# Nanobody against the Hyphomonas toxin: binding-site notes

Arg41 stands out at this site: a long, positively charged side chain on a target helix, next to the greasy ring of Phe40. The target is Toxin, a protein from the bacterium Hyphomonas, and the binder is a nanobody. The site combines helices, which supply Glu10, Ile13, Ala14, Asn17, Arg18, Ala33 and Arg41, with a strand carrying Ile3, Asp4 and Phe5. Oily patches therefore sit beside charges of both signs.

In the starting design, the binder's Asp54 meets Arg41 twice, through a backbone hydrogen bond and a side-chain salt bridge. Binder Arg47 pairs with target Asp4, Arg95 with Glu10, and Glu101 with Arg7. Between these, Val32, Ile33, Ile52, Ala53, Leu55 and Leu97 of the binder supply nonpolar contact.

The structures here are modelled, and the changes in binding are a computer model's predictions, not observations. Residues are numbered sequentially along each chain as shown. Each candidate carries one mutation on the best design so far.

Target sequence: MNIDFSREAEADIAAINRNGIRLFGVQQAQKYATEMAEAFRFIAEYPLASPVRNELDRPVRVRLFGSHVILYEIREEVALILRIRHGHEDWSAD

Starting binder sequence: DVQLQASGGGSVQAGGSLRLSCVASQNVYLFVIVGWYRQVPGSQRERVALIIADLITDAGSVEGRFTISRDNAKNSIYLQMNNLKPEDSAVYYCRALNDDEYWGQGTQVTVSS

Modelled complex:
């Protein structure tokens, strides 16, 4: 399945990477970014495998990765990555 | 700050190829997201291809005909476009994203039947 990213998801990826560089250095941030890309590949290959959460009145799927949660939905033949939130954030308010 | 200079556009017959280049003023590996977008007048900018860390993805509308790449030694991002169709005619923009968003100035691609 094709994968796409909202503008908000792209900003989330950039913020995660910048914070990772600042806190843990470039090498660790690059490793985390590579692992995040592997999670996106899994979603593209198995888009229905992740559980649905309905807190936002729509079928948003949730995939855990590291200390983050990937929120996505399926639109036609595209897995749309909506947000990537820290695991302790309240993503239902979005 | 970061400057992106896009080039390589032009006029080509359907079925032809073009290679777009985007030269950055800083190392392109510092951006977690790099990509190419295109826009026709009256429409929103559309994603064509991205690199996110080591993930490469492209839009279904390009049907695997376009390949994004980057070259750190030349601080450059490329888009190889093959088997061009008239519907690929647009202004193509490169993009780099870290904590700020940077866009190239655009390069016109015109494909005639």
């Amino acid at each position: 399945m094709n994968i796409d990213f909202s503008r908000e998801a792209e900003a989330d990826i950039a913020a995660i990477n910048r914070n990772g560089i600042r806190l843990f250095g470039v090498q660790q941030a690059q490793k985390y970014a590579t692992e995040m890309a592997e999670a996106f590949r899994f979603i593209a290959e198995y888009p229905l495998a992740s559980p649905v959460r309905n807190e936002l009145d729509r079928p948003v799927r949730v995939r855990l990765f590291g200390s983050h949660v990937i929120l996505y939905e399926i639109r036609e033949e595209v897995a749309l990555i909506l947000r990537i939130r820290h695991g302790h954030e309240d993503w239902s308010a979005d | 700050d970061v400057q992106l200079q896009a080039s390589g556009g032009g006029s080509v017959q359907a079925g032809g190829s073009l290679r777009l280049s985007c030269v950055a003023s800083q190392n392109v590996y510092l951006f977690v997201i790099v990509g190419w977008y295109r826009q026709v007048p009256g429409s929103q900018r559309e994603r064509v291809a991205l690199i996110i860390a080591d993930l490469i993805t492209d839009a279904g509308s390009v049907e695997g005909r376009f390949t994004i790449s980057r070259d750190n030694a030349k601080n450059s991002i490329y888009l190889q476009m093959n088997n061009l169709k008239p519907e690929d005619s647009a202004v193509y923009y490169c993009r780099a994203l870290n904590d700020d968003e940077y866009w190239g100035q655009g390069t016109q691609v015109t494909v005639s039947s």

## Leucine in place of Val32

Leucine in place of Val32 is predicted to leave binding to the target about unchanged, so the starting design stays the best so far. Position 32 is in the binder's first CDR loop. Valine there rests against target Ile13, Ala14 and Asn17; leucine keeps Asn17 but shifts to Ala29 and Gln30. Binder Leu55 also loses its contact with target Arg41. Both side chains are nonpolar and similar in size, so the gains and losses may roughly cancel.

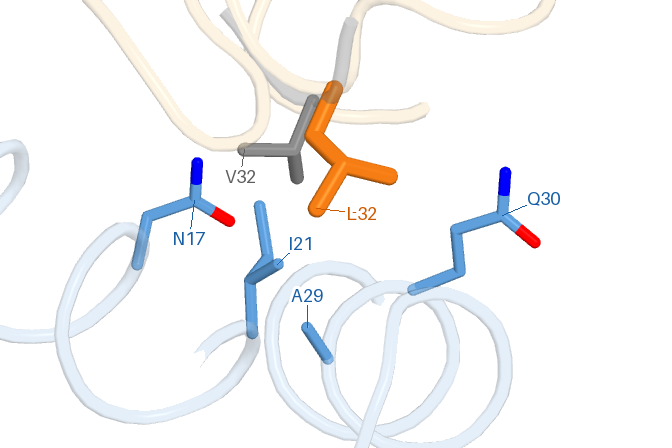
Leucine (orange) in place of Val32 (gray), with the old binder laid onto the new pose and target residues Asn17, Ile21, Ala29 and Gln30 in blue. These views use one predicted model apiece and draw its polar contacts as dashes; the description keeps to bonds found in a majority of the models.

## Alanine in place of Leu97

On the matter of alanine in place of Leu97, predicted binding is essentially unaffected, and the mutation is not kept. Leu97, in the third CDR loop, lies against target Glu10 and Ala14. The much smaller alanine makes no lasting contact with the target. Elsewhere on the binder, Tyr29 now meets target Gln30, and Asn98 hydrogen-bonds to target Asn17. These new contacts may make up for the lost leucine.

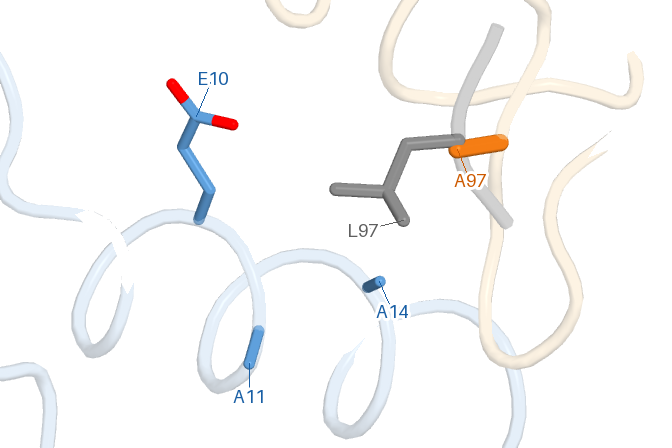
Alanine in place of Leu97, shown with target residues Glu10, Ala11 and Ala14.

## Tyrosine in place of Asp58

According to the prediction, tyrosine in place of Asp58 makes the binder better at holding the target. This candidate becomes the best design so far, and Tyr58 is carried forward. Position 58 is in the second CDR loop. The mutation swaps a small, negatively charged side chain for a large aromatic one, yet neither makes a lasting contact with the target in the models. The contacts leave the improvement unexplained.

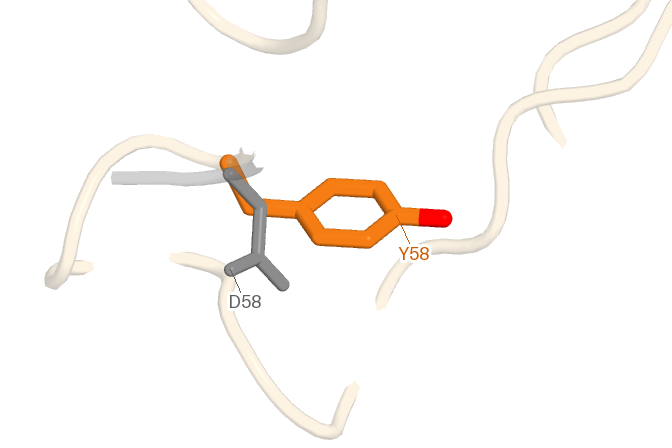
Tyrosine in place of Asp58, with no target residue close enough to be drawn.

## Glycine in place of Leu55

Glycine in place of Leu55 is predicted to weaken binding to the target severely, so leucine stays. Leu55 is in the second CDR loop, and in the best design so far it covers target Phe5, Phe40 and Arg41. Glycine has no side chain to do that, and only a faint contact with target Ala37 remains. The likely reason is the loss of nonpolar contact with two aromatic residues at once.

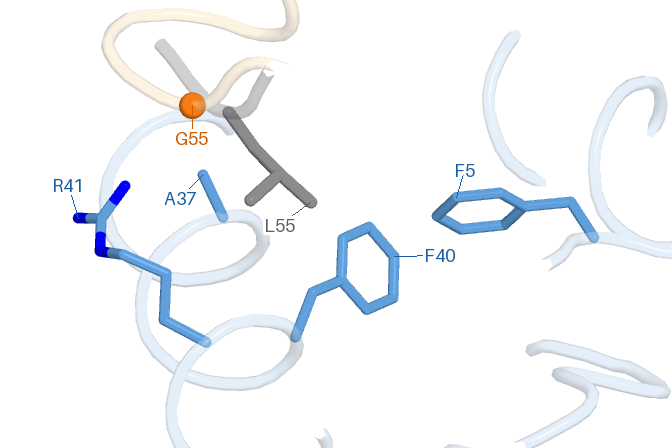
Glycine in place of Leu55, shown with target residues Phe5, Ala37, Phe40 and Arg41.

## Threonine in place of Ile33

On the matter of threonine in place of Ile33, predicted binding suffers, and isoleucine is retained. Ile33, in the first CDR loop, presses against target Ile13 and Glu10. Threonine is smaller and carries a polar hydroxyl group; it keeps only a slight touch on Ile13 and loses Glu10. A more polar side chain is probably a poorer partner for the oily Ile13.

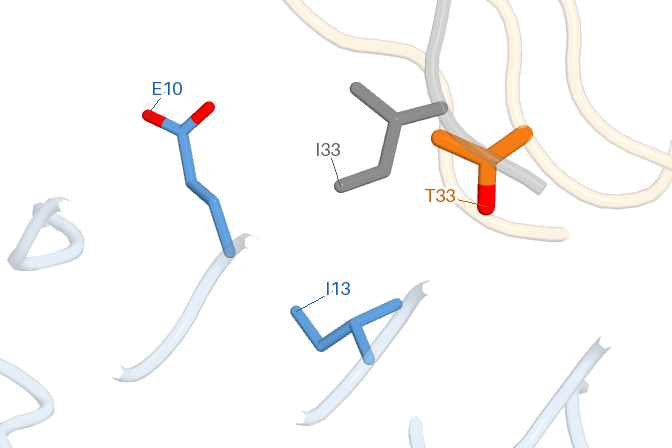
Threonine in place of Ile33, shown with target residues Glu10 and Ile13.

## Isoleucine in place of Leu50

According to the prediction, isoleucine in place of Leu50 makes the binder no better or worse at holding the target, to within a small margin. Leucine remains. Position 50 is at the start of the second CDR loop, where leucine has only a marginal contact with target Glu10. Isoleucine reaches target Phe5 instead. That looks like a sensible nonpolar pairing, but the contacts don't show why it brings no predicted gain.

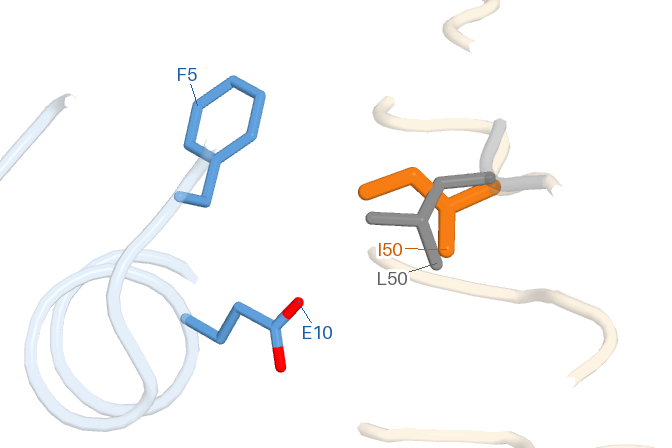
Isoleucine in place of Leu50, shown with target residues Phe5 and Glu10.

## Isoleucine in place of Thr57

Isoleucine in place of Thr57 is predicted to strengthen binding to the target. The candidate becomes the best design so far, now carrying both Tyr58 and Ile57. Thr57, in the second CDR loop, uses its side chain to hydrogen-bond to the backbone of target Ile3. Isoleucine cannot make that bond, but it lies against the side chains of Ile3 and Phe5. Here, nonpolar contact with two nonpolar residues appears to be worth more than the single hydrogen bond.

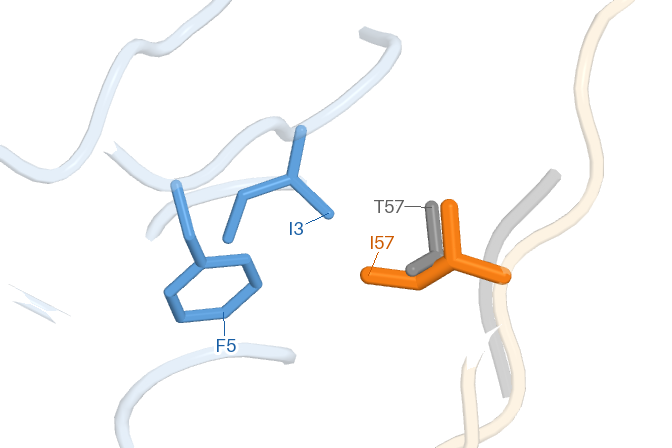
Isoleucine in place of Thr57, shown with target residues Ile3 and Phe5.

## Glutamate in place of Tyr29

On the matter of glutamate in place of Tyr29, predicted binding is more or less unaffected, and tyrosine stays. Tyr29 is in the first CDR loop and leans on target Val26. Glutamate, smaller and negatively charged, has only weak contact with Val26 and Gln30. Since losing an aromatic contact costs so little here, Tyr29 probably contributes little to the predicted binding.

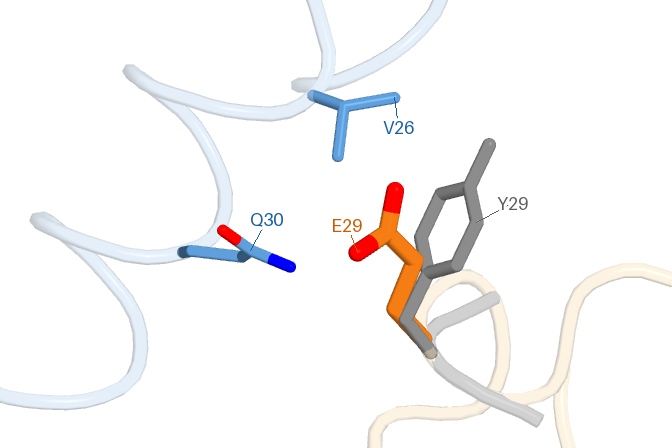
Glutamate in place of Tyr29, shown with target residues Val26 and Gln30.

## Glycine in place of Asn98

According to the prediction, glycine in place of Asn98 makes the binder worse at holding the target, so asparagine is kept. Asn98, in the third CDR loop, lightly touches target Ala14, Ala15, Asn17 and Arg18. Glycine keeps only light contact with Ala14 and Arg18, and binder Leu55 loses its contact with target Phe5. Removing the side chain may matter both locally and through that second loss; the two effects can't be separated.

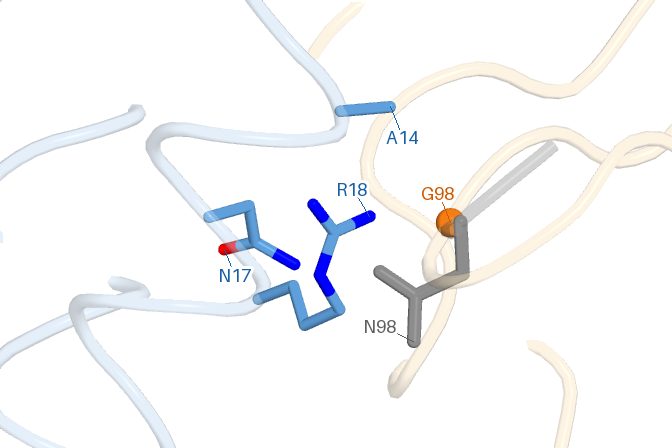
Glycine in place of Asn98, shown with target residues Ala14, Asn17 and Arg18.

## Phenylalanine in place of Leu55

Phenylalanine in place of Leu55 is predicted to weaken binding to the target, and leucine again stays. The larger aromatic side chain keeps target Phe5, Phe40 and Arg41 and adds Ile3 and Ala37. However, the neighbouring binder residue Asp54 loses its salt bridge with Arg41. A plausible reading is that the extra contact doesn't repay the lost charge pairing.

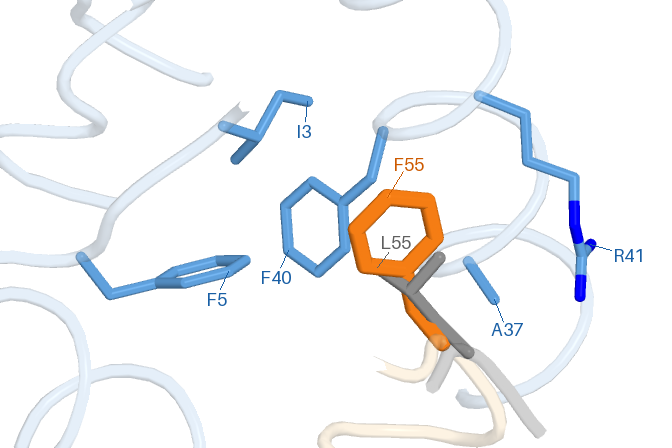
Phenylalanine in place of Leu55, shown with target residues Ile3, Phe5, Ala37, Phe40 and Arg41.

## Threonine in place of Leu50

On the matter of threonine in place of Leu50, predicted binding is about the same, and the mutation is not carried forward. Leucine's slight contact with target Glu10 disappears, and the smaller, more polar threonine makes no lasting contact of its own. With so little contact to lose at this position, a near-neutral result is unsurprising.

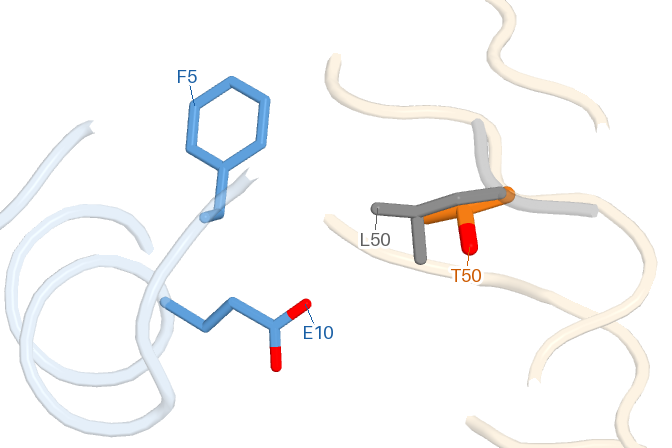
Threonine in place of Leu50, shown with target residues Phe5 and Glu10.

## Glycine in place of Ala53

According to the prediction, glycine in place of Ala53 makes the binder worse at holding the target, so alanine stays. Ala53, in the second CDR loop, sits against target Ala33, and glycine leaves only a trace of that contact. Binder Leu55 also moves, gaining target Ala37 but losing Phe5. The loss of even one methyl group may matter here, though the change at Leu55 could contribute too.

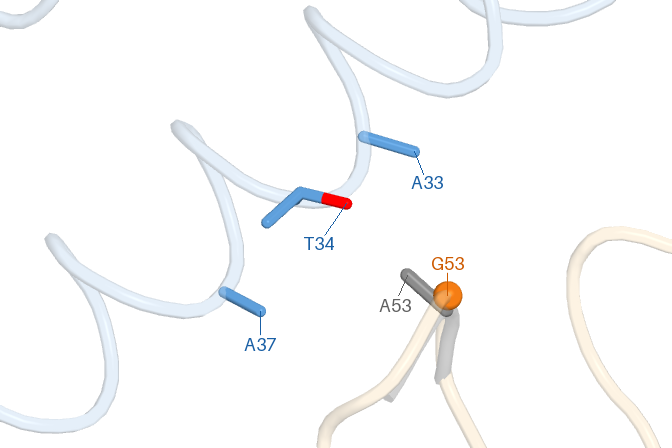
Glycine in place of Ala53, shown with target residues Ala33, Thr34 and Ala37.

## Tyrosine in place of Leu50

Tyrosine in place of Leu50 is predicted to weaken binding to the target, and leucine is retained. The aromatic side chain forms a hydrogen bond with target Asp4 and lies against Phe5, where leucine has only its marginal contact with Glu10. On contacts alone this should look like an improvement, so they don't explain the result. Tyrosine's greater bulk may carry a cost that the contacts don't show.

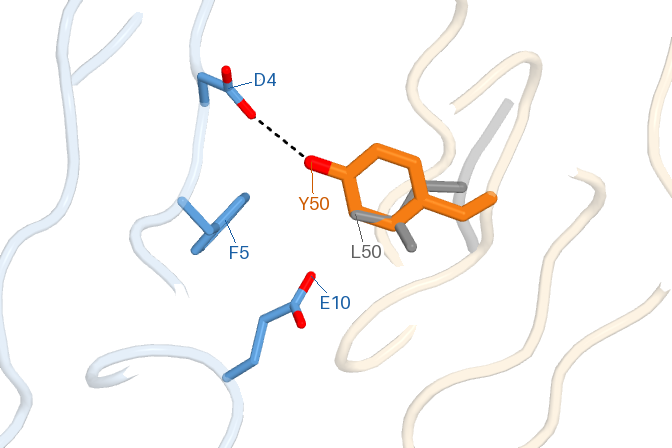
Tyrosine in place of Leu50, shown with target residues Asp4, Phe5 and Glu10.

## Valine in place of Asp99

On the matter of valine in place of Asp99, predicted binding is largely unaffected, and aspartate stays. Asp99, in the third CDR loop, both touches target Arg18 and forms a salt bridge with it. Valine, which is uncharged, keeps the touch but loses the salt bridge. The remaining contact may be enough to offset the missing charge pair.

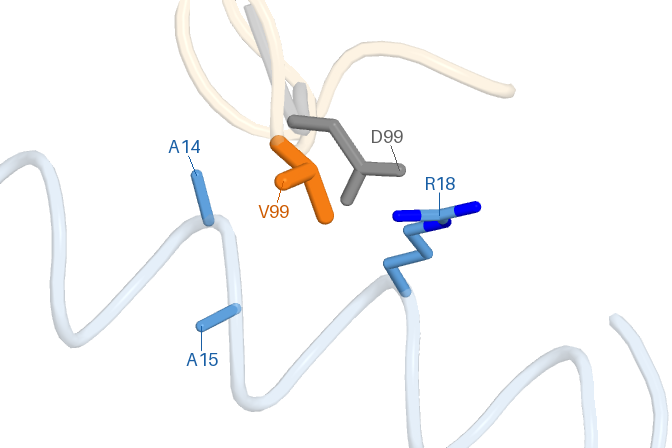
Valine in place of Asp99, shown with target residues Ala14, Ala15 and Arg18.

## Aspartate in place of Asn98

According to the prediction, aspartate in place of Asn98 makes the binder better at holding the target. It becomes the best design so far, and Asp98 joins Tyr58 and Ile57. Asparagine only brushes target Ala14, Ala15, Asn17 and Arg18. Aspartate is nearly the same size but negatively charged, and it forms a salt bridge with Arg18. Opposite charges meeting is the likely source of the gain.

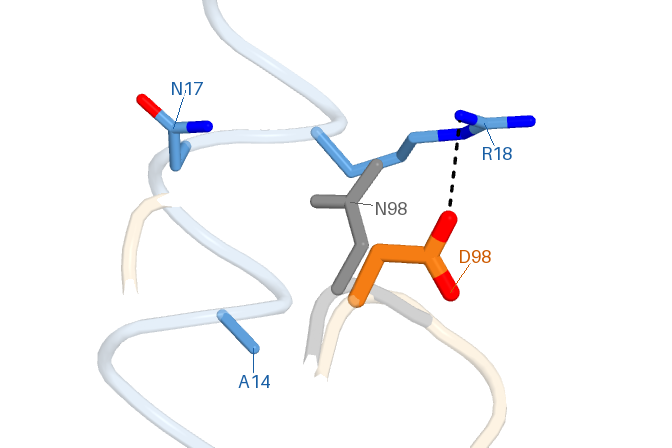
Aspartate in place of Asn98, shown with target residues Ala14, Asn17 and Arg18.

## Histidine in place of Arg95

Histidine in place of Arg95 is predicted to leave binding to the target about unchanged, so arginine stays. Arg95, in the third CDR loop, forms a salt bridge with target Glu10. Histidine is shorter and makes no lasting contact with the target. In the best design so far, binder Arg47 also pairs with Glu10, which may be why losing Arg95 costs so little.

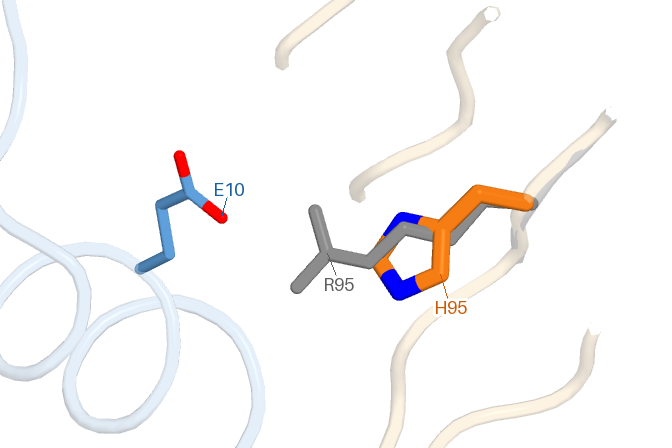
Histidine in place of Arg95, shown with target residue Glu10.

## The best design overall

The best design overall carries three mutations: isoleucine in place of Thr57, tyrosine in place of Asp58 and aspartate in place of Asn98. It is predicted to bind far better than the starting design, and its modelled interface is confident. Whether it binds in reality is unknown.

Final binder sequence: DVQLQASGGGSVQAGGSLRLSCVASQNVYLFVIVGWYRQVPGSQRERVALIIADLIIYAGSVEGRFTISRDNAKNSIYLQMNNLKPEDSAVYYCRALDDDEYWGQGTQVTVSS

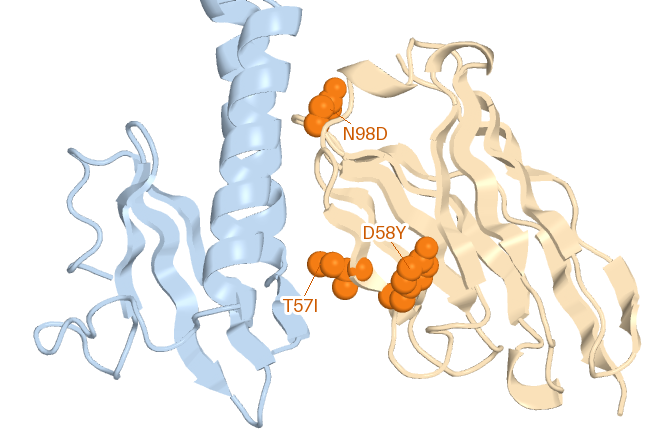
The whole final complex, with the target in pale blue, the binder in pale orange and the side chains that differ from the start as orange spheres.

## What this target wants from a binder

The predictions favor a nonpolar second CDR loop against the target's Ile3, Phe5 and Phe40. Position 55 needs a leucine-sized side chain: glycine is far worse, and phenylalanine is also worse despite touching more. Position 57 favors isoleucine over threonine, and position 53 favors alanine over glycine. In the first CDR loop, position 33 favors isoleucine over threonine beside target Ile13.

Charge helps when it meets a partner. At position 98, aspartate facing target Arg18 is favored over asparagine, and asparagine over glycine. But not every salt bridge is essential, since Asp99 and Arg95 can each be replaced at little predicted cost. Binder Asp54, paired with target Arg41, is worth protecting; it is never mutated itself, but its salt bridge is lost in the weaker phenylalanine candidate.

Positions 29, 32 and 97 tolerate the single changes tried. Position 50 accepts isoleucine or threonine but not tyrosine. Tyrosine at position 58 is favored over aspartate for reasons the contacts don't reveal, so it is a weak basis for a general rule.

The things to avoid are glycine at positions 53, 55 and 98, a polar side chain at position 33, and extra bulk at positions 50 and 55. More contact does not guarantee stronger predicted binding.